# Substitutions in a minibinder against an alpha/beta fold hydrolase

The target is an alpha/beta fold hydrolase from Micrococcales.

Target sequence: MRATPSKNGNAYEEGFVPSFWDPIWADAAERTDATRDALRPALGRAAAEWQYTHGVPDPSVVDPDAWEHDLALLARPGQDDVQLALFRDYATNRELYPAVHAWLRESRVPLLAIWGGNDEIFAAAGAEAFRRDAPHARVELVDGGHFLLESHLDVVVRAIGEWQDAT

Starting binder sequence: GSRRSRARRLLLRLLRRLADNNDGDVSFAWDFYGVIYVRDKKKNRLKVVIIQYMAMADDDDDDDDDFFDDLMRFSS

Predicted structure:
């Protein structure tokens, strides 16, 4: 069964941190059991904890239920394979980028991009790249990692409110 | 239910907090791609917030209907 790729707001190649994504791209291109199985450590406890806490100045603010929920889901039969398939299929999201870029240029929608400045999965350069197609975009880099809603919900609420009020 | 991703629950919590902080002049909706659509009722204007994160997919969920409804409302 083909699974829908994981979704997020990245729309630019600059957002892909090579150390995280290059093995995923290798599996997407080669599609062997070996390249797929090389990704399994990314589904383990150490990787899950890293993803949720890396780049967070005080990682104790992150509720452990964040990665415990993910690990519990992955323990269900077949769910690890679903997640590996989603990593493999993420490359198809890159095919949408030209249409997203064109839409940004044509719509001229007021845009706010909120990003963890310390994110080592999707680099902050990807957030700043939105200005190429939306020169009016506001880019807010938060002193945090990838899962900003886990560590910085109040900050995100405030940033959106202030931006909404100013535009 | 309990099978929905935690990231989706946090996004709904964000949207609730944003709604509570406004006087009804602004409404918020999100799609399953993590894009928040902001409707400013006084200006009759669509705005967009991109929040960067990656979450486990919840692809057996039929919430796509909410996405298309919201997109059509903001695209018109």
């Amino acid at each position: 069964m083909r699974a829908t790729p994981s979704k997020n707001g990245n729309a630019y190649e600059e957002g892909f941190v090579p150390s995280f994504w290059d093995p995923i791209w290798a599996d997407a291109a080669e599609r062997t059991d070996a390249t797929r199985d090389a990704l399994r450590p990314a589904l383990g406890r150490a990787a899950a904890e890293w993803q949720y806490t890396h780049g967070v100045p005080d990682p104790s603010v992150v509720d452990p239920d964040a990665w415990e929920h993910d690990l519990a889901l992955l323990a269900r039969p077949g769910q690890d394979d679903v997640q590996l398939a989603l990593f493999r299929d993420y490359a198809t999201n890159r095919e949408l980028y030209p249409a997203v870029h064109a839409w940004l240029r044509e719509s001229r929608v007021p845009l706010l991009a909120i990003w963890g400045g310390n994110d080592e999965i999707f680099a902050a350069a990807g957030a700043e790249a939105f200005r190429r197609d939306a020169p009016h975009a506001r880019v807010e880099l938060v002193d945090g990692g990838h899962f900003l809603l886990e560590s910085h919900l109040d900050v995100v609420v405030r940033a959106i409110g202030e931006w909404q009020d100013a535009t | 239910g309990s099978r929905r991703s935690r990231a989706r629950r946090l996004l709904l919590r964000l949207l609730r907090r944003l709604a509570d902080n406004n006087d009804g002049d602004v409404s918020f909706a999100w799609d399953f791609y993590g894009v928040i659509y902001v409707r400013d009722k006084k200006k009759n204007r669509l705005k967009v917030v991109i929040i960067q994160y990656m979450a486990m997919a919840d692809d057996d969920d039929d919430d796509d209907d909410d996405f298309f409804d919201d997109l059509m409302r903001f695209s018109s």

All structures and binding outcomes described here are computational predictions, and none comes from an assay.

## The first helix and third strand

The first candidate carried Leu10Ile/Leu46Asn. Leu10, in the binder's first helix, lay against the target's Leu149 and Glu150, while Leu46, in its third strand, only grazed the target's Val109 and Pro110. The pair was predicted to be advantageous and became the running best. Both new residues kept the same partners, and the binder's Arg6 and Leu14 gained contacts with the target's His69 and Leu149, respectively. Branched isoleucine may have seated the helix better, although either substitution could have been responsible.

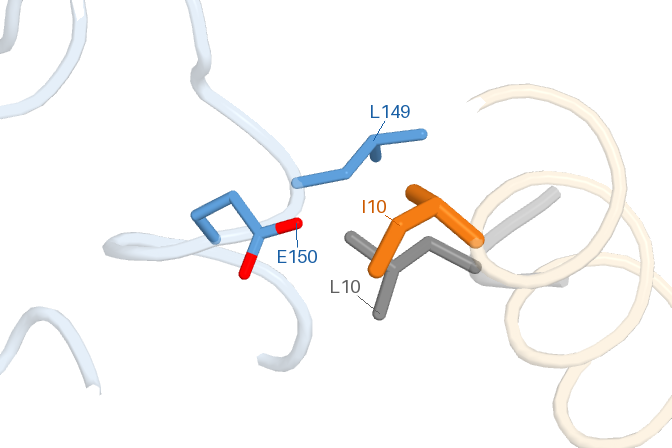
Leu10Ile beside the target's Leu149 and Glu150, with the old side chain in gray, the new one in orange and target residues in blue. These views use one predicted model apiece and draw its polar contacts as dashes; a bond that most other predictions lack is treated as absent in the text.

Next came Lys47Ser/Gln52Val. Lys47, on the third strand, rested on the target's Pro110 and Trp163 and hydrogen-bonded to its Gln164 and Thr167. Gln52, just past that strand, touched the target's Trp115 and His146 and paired with the backbone of its Ile114. Computed binding hardly moved, and the running best stood. Serine kept only the packing on Pro110 and Trp163, while valine met the target's Asn8, Asn10, Trp115 and Phe122. Either the lost hydrogen bonds mattered little or new contacts offset them.

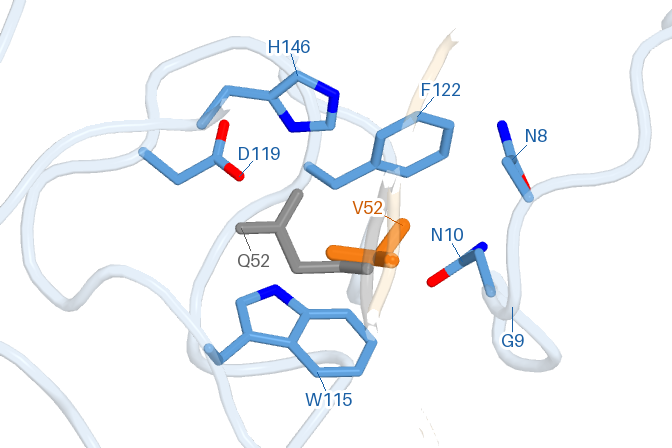
Gln52Val among target residues including Asn8, Asn10, Trp115 and Phe122.

## The loop after the third strand

In Ala57Val/Asp69Glu, the binder's loop residue Ala57 had only brushed the target's Gln83 and Leu86, and Asp69, in the second helix, had no stable partner. Computed binding went up, and both substitutions were carried forward. Val57 packed against the target's Asp70, Leu73 and Leu74, while Glu69 stayed out of contact. The binder's Arg4 and Arg6 also gained backbone hydrogen bonds to the target's His69 and Asp70, respectively. A larger nonpolar side chain reaching two leucines is a plausible explanation, though valine was not tested alone.

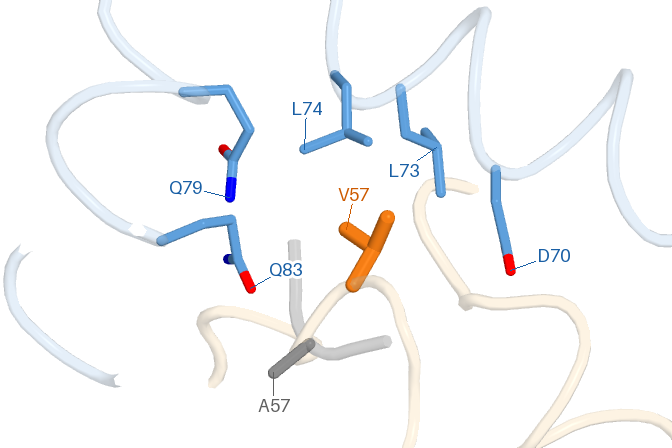
Ala57Val near the target's Asp70, Leu73 and Leu74, with the old binder laid onto the new pose.

Arg45Gln/Asp58Met removed two charges from the binder. Arg45, on the third strand, leaned on the target's Pro110 and hydrogen-bonded to its Thr167 backbone. Asp58, in the loop, bonded to the target's Ser6 and Gln83 and touched its Leu86. The candidate was predicted to be tolerated but did not replace the running best. Gln45 made only glancing contact, and Met58 lost the Ser6 bond. Methionine kept the Leu86 contact and the Gln83 bond, which used the binder's backbone and so needed no particular side chain.

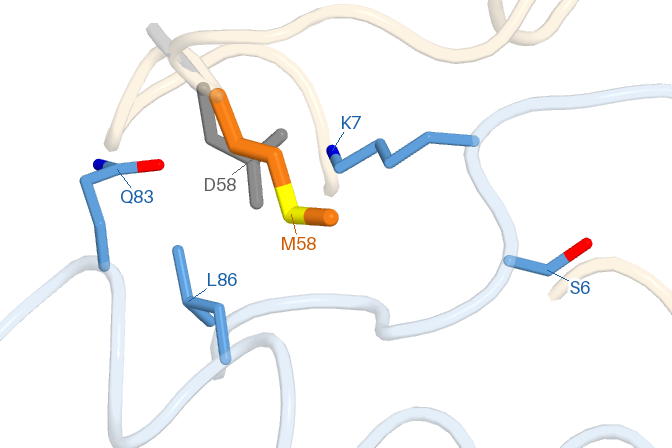
Asp58Met with the target's Ser6, Lys7, Gln83 and Leu86.

## Polar contacts and the helices

Asp40Ser/Asp65Trp altered the binder's second strand, where Asp40 hydrogen-bonded to the target's Gln164, and its second helix, where Asp65 made no lasting contact. This combination was expected to reduce affinity and was dropped. Neither new residue held on to the target. Serine was probably too short to reach Gln164, and an exposed tryptophan may have added a cost.

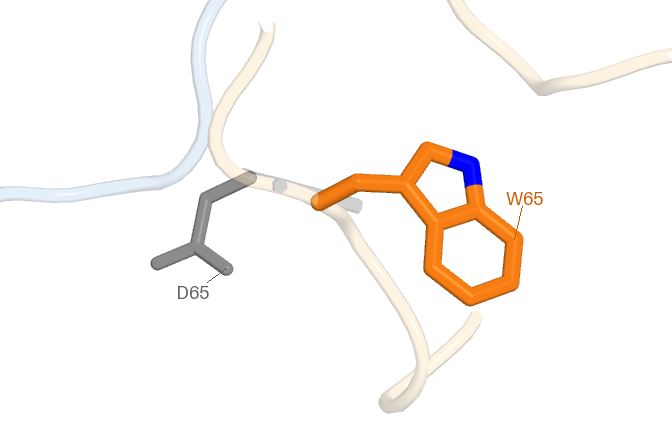
Asp65Trp, with the old binder laid onto the new pose and no target residue close enough to draw.

Arg6Tyr/Phe32Val followed. In the binder's first helix, Arg6 formed a salt bridge with the target's Glu150, packed on its Ala66 and made a backbone hydrogen bond to its Asp70. Phe32, on the first strand, skimmed the target's Lys7. Computed binding went down sharply, and the running best was retained. Val32 still skimmed Lys7, but Tyr6 had no steady partner, and the binder's Ile10 and Leu14 left the target's Leu149. Neutral tyrosine cannot form a salt bridge, and that loss probably let the helix shift.

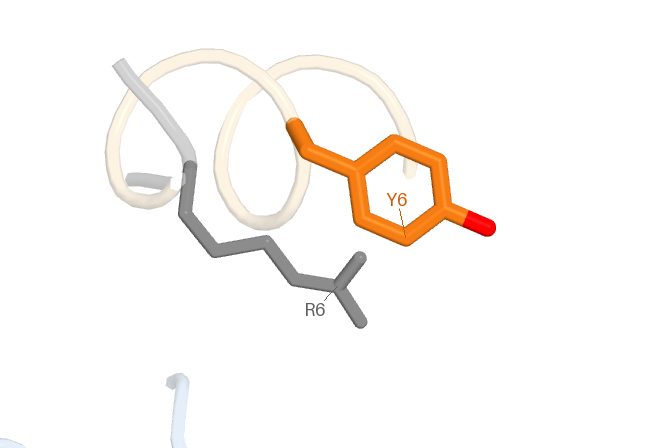
Arg6Tyr, with the old binder laid onto the new pose and no target residue within drawing range.

Another candidate combined Arg17His/Tyr53Phe. Arg17, further along the first helix, paired with the target's Asp154 and touched its Val157, while Tyr53, in the loop, lay on the target's Phe147 and Leu149. The pair was predicted to be severely damaging and was discarded. Histidine, shorter and mostly uncharged, kept Val157 but lost the salt bridge. Phe53 lost Phe147 and only grazed Leu149, despite differing by a single hydroxyl group. Either loss, or both, could explain the decline.

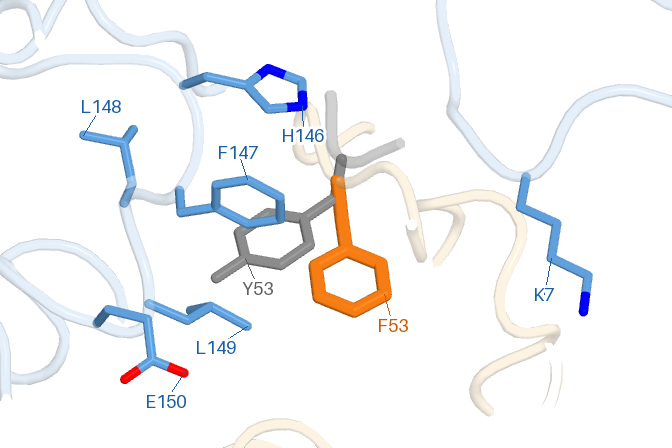
Tyr53Phe near target residues including Phe147 and Leu149.

Leu71Trp/Phe74Asn changed the binder's second helix, where Leu71 touched the target's Trp103 and Phe74 had no regular partner. Predicted affinity stayed about level, so neither was adopted. Both replacements were out of steady contact, suggesting that this end of the helix contributed little.

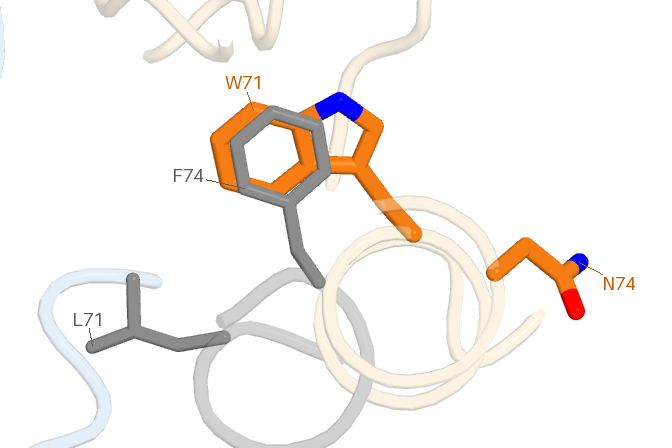
Leu71Trp/Phe74Asn, with the old binder laid onto the new pose and no target residue near enough to show.

## The strands and their neighbours

Ser2Thr/Phe32Val involved two light contacts, the binder's Ser2 with the target's His69 and its Phe32 with the target's Lys7. The substitutions were predicted to be tolerated, leaving the running best unchanged. Thr2 remained peripheral, and Val32 packed on the target's Lys7 and Asn8. Since valine was acceptable here, Arg6Tyr was the likelier cause of the earlier large drop.

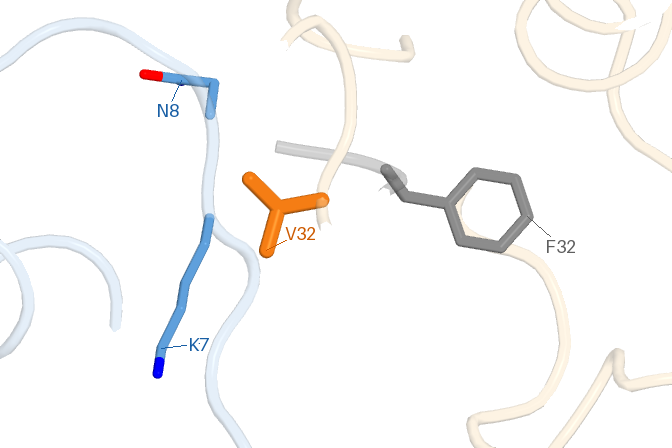
Phe32Val beside the target's Lys7 and Asn8.

Lys47Arg/Asp65Gln revisited the binder's Lys47, which packed on the target's Pro110, Trp163 and Thr167 and bonded to its Gln164 and Thr167, together with the partnerless Asp65. Computed binding went down, and the candidate was set aside. Arg47 lost the Gln164 bond, and Gln65 found no partner. Serine at position 47 had also lost that bond without an overall penalty, so arginine's bulk is a more consistent explanation. Alternatively, Asp65 mattered indirectly, since both candidates replacing it fared worse.

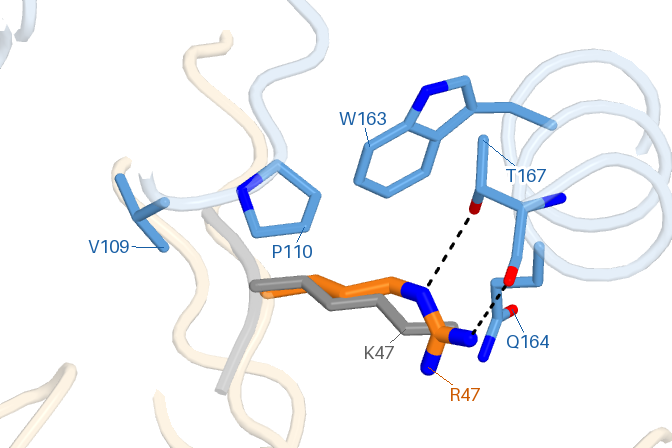
Lys47Arg with target residues including Pro110, Trp163, Gln164 and Thr167.

In Phe28Tyr/Gln52Ala, the binder's Phe28, on the first strand, had been just within reach of the target's Ile160. Gln52 now touched the target's Asn8, Trp115 and Phe122 and bonded to its Asn10 backbone. The pair was expected to enhance affinity and became the running best. Tyr28 settled onto Ile160, while Ala52 kept Trp115 and Phe122 and made a backbone hydrogen bond to the target's His146. The binder's Ile50 also reached Trp115. Alanine may have let the backbone fit more snugly than glutamine or valine did, but its share cannot be separated from tyrosine's.

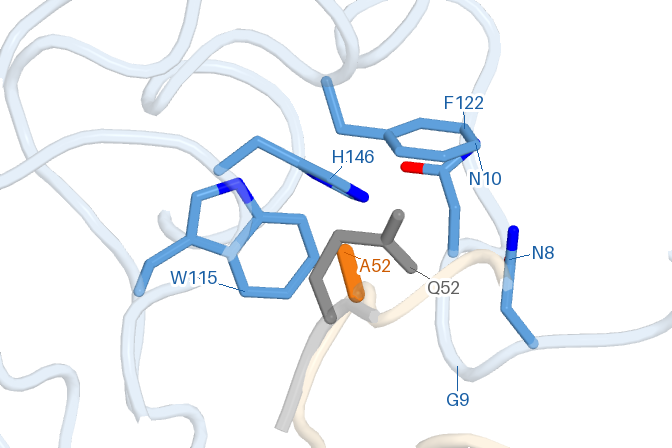
Gln52Ala among target residues including Trp115, Phe122 and His146.

Arg45Gln/Asp60Pro again replaced the binder arginine that met the target's Pro110 and Thr167, along with a loop aspartate that brushed the target's Arg76. Computed binding was essentially unchanged, and the running best remained. Gln45 loosened both contacts and Pro60 made none, while the binder's Lys43 bonded to the Thr167 backbone. With two similar outcomes, Arg45 appeared dispensable.

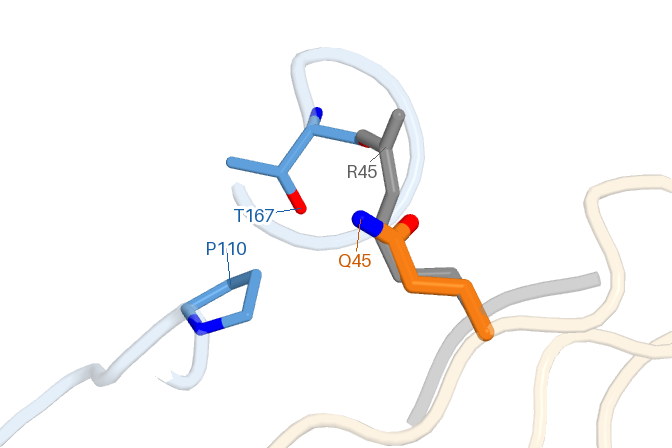
Arg45Gln next to the target's Pro110 and Thr167.

Gly34Ala/Asp40Leu changed a binder loop glycine that grazed the target's Gly9 and the aspartate that bonded to the target's Gln164. It was predicted to be damaging and was not kept. Ala34 reached the target's Phe122, and Leu40 touched Gln164 but could not hydrogen-bond to it. The binder's Leu14 also lost the target's Val157 and Ile160. Both replacements of Asp40 thus accompanied declines, hinting that it was useful, although alanine may also have strained the loop.

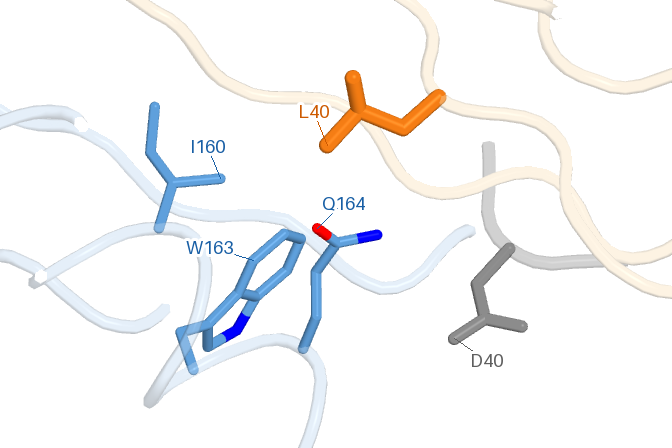
Asp40Leu near the target's Ile160, Trp163 and Gln164, with the old binder laid onto the new pose.

## The loops and the N-terminal region

Arg4Pro/Tyr33Pro put prolines into two binder loops. Arg4 bonded through its backbone to the target's His69, and Tyr33 lightly touched the target's Lys7. Both were predicted to be tolerated together, though neither was carried forward. Each contact survived, presumably because neither depended on the original side chain.

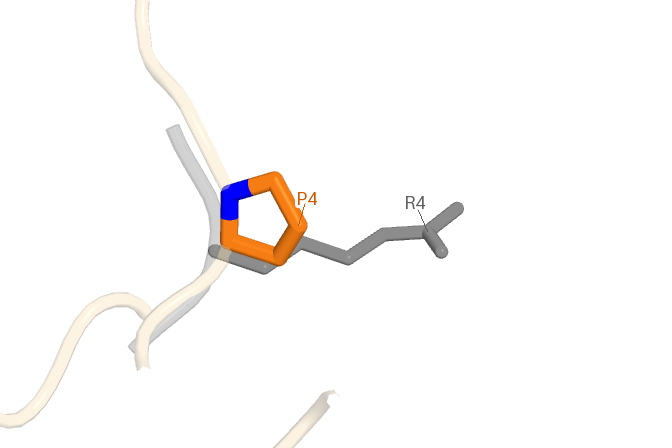
Arg4Pro, with no target residue close enough to be drawn.

Asp58Met/Asp66Asn replaced the binder's Asp58, which met the target's Gln83 and Leu86, and Asp66, a second-helix residue without a steady partner. Expected affinity held steady, as did the running best. Met58 preserved both contacts and added the target's Ser6, while Asn66 grazed the target's Lys7. Again, position 58 seemed not to need its charge.

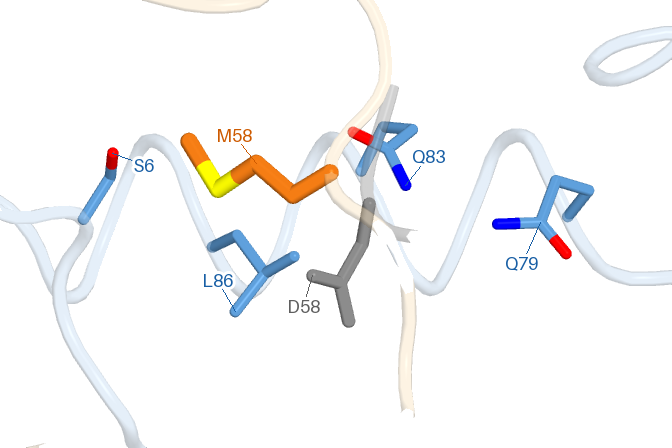
Asp58Met with the target's Ser6, Gln79, Gln83 and Leu86.

Ser5Lys/Arg9His sat at the start of the binder's first helix. Ser5 brushed the target's His69, Asp70 and Leu73, and Arg9 packed on that same histidine. Computed binding went down, so the candidate was rejected. Neither replacement made steady contact. The binder's Arg4 also lost its bond to His69, and its Arg6 stopped packing on the target's Glu150, suggesting that one or both substitutions unseated this end of the helix.

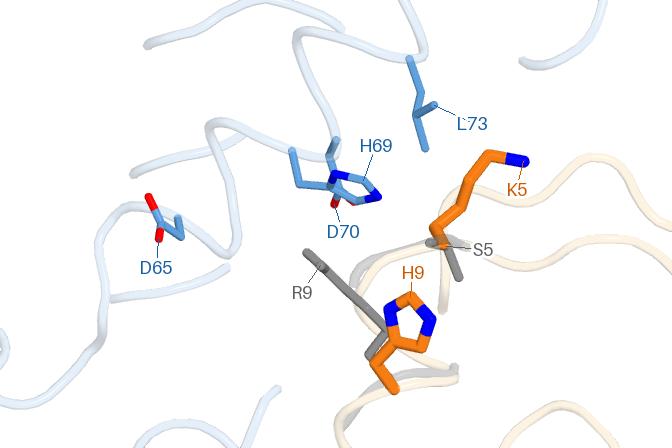
Ser5Lys/Arg9His near the target's Asp65, His69, Asp70 and Leu73.

## The assembled interface

The best design overall combined Leu10Ile, Phe28Tyr, Leu46Asn, Gln52Ala, Ala57Val and Asp69Glu. Its computed binding was far better than that of the starting design, and its interface was predicted with confidence.

Final binder sequence: GSRRSRARRILLRLLRRLADNNDGDVSYAWDFYGVIYVRDKKKNRNKVVIIAYMAMVDDDDDDDDDFFEDLMRFSS

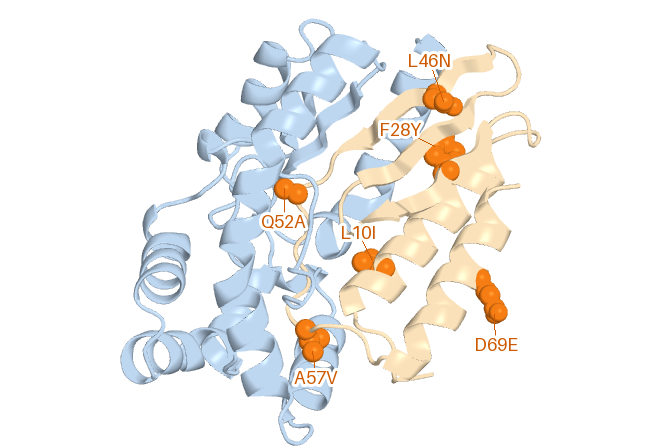
The whole final complex, with the target in pale blue, the binder in pale orange and side chains that differ from the start as orange spheres.

## What the predictions favor

The predictions favored a binder helix with nonpolar Ile10, Leu14 and Leu18 covering the target's Leu149, Leu153, Val156, Val157 and Ile160, with the binder's Tyr28 alongside. Long, positive side chains flanked this patch, with the binder's Arg6 and Arg17 pairing with the target's Glu150 and Asp154, and its Arg9 resting on the target's His69.

The binder's Val48 and Ile50, never varied, paired through their backbones with the target's Pro110, Leu112 and Ile114. In the following loop, the favored design had a small residue at 52, tyrosine at 53 against the target's Phe147 and Leu149, the untested Met54 among target aromatics, and nonpolar valine at 57 against the target's Leu73 and Leu74. Aspartate at binder position 40 suited the target's Gln164.

Binder positions 4, 32, 33, 45 and 58 accepted quite different side chains. Although every substitution was tested with a partner, the predictions argued against removing the helix arginines at 6, 9 and 17, replacing Tyr53 or Asp40, or lengthening residue 5. They also suggested caution with arginine at 47 and with changes to the binder's Asp65.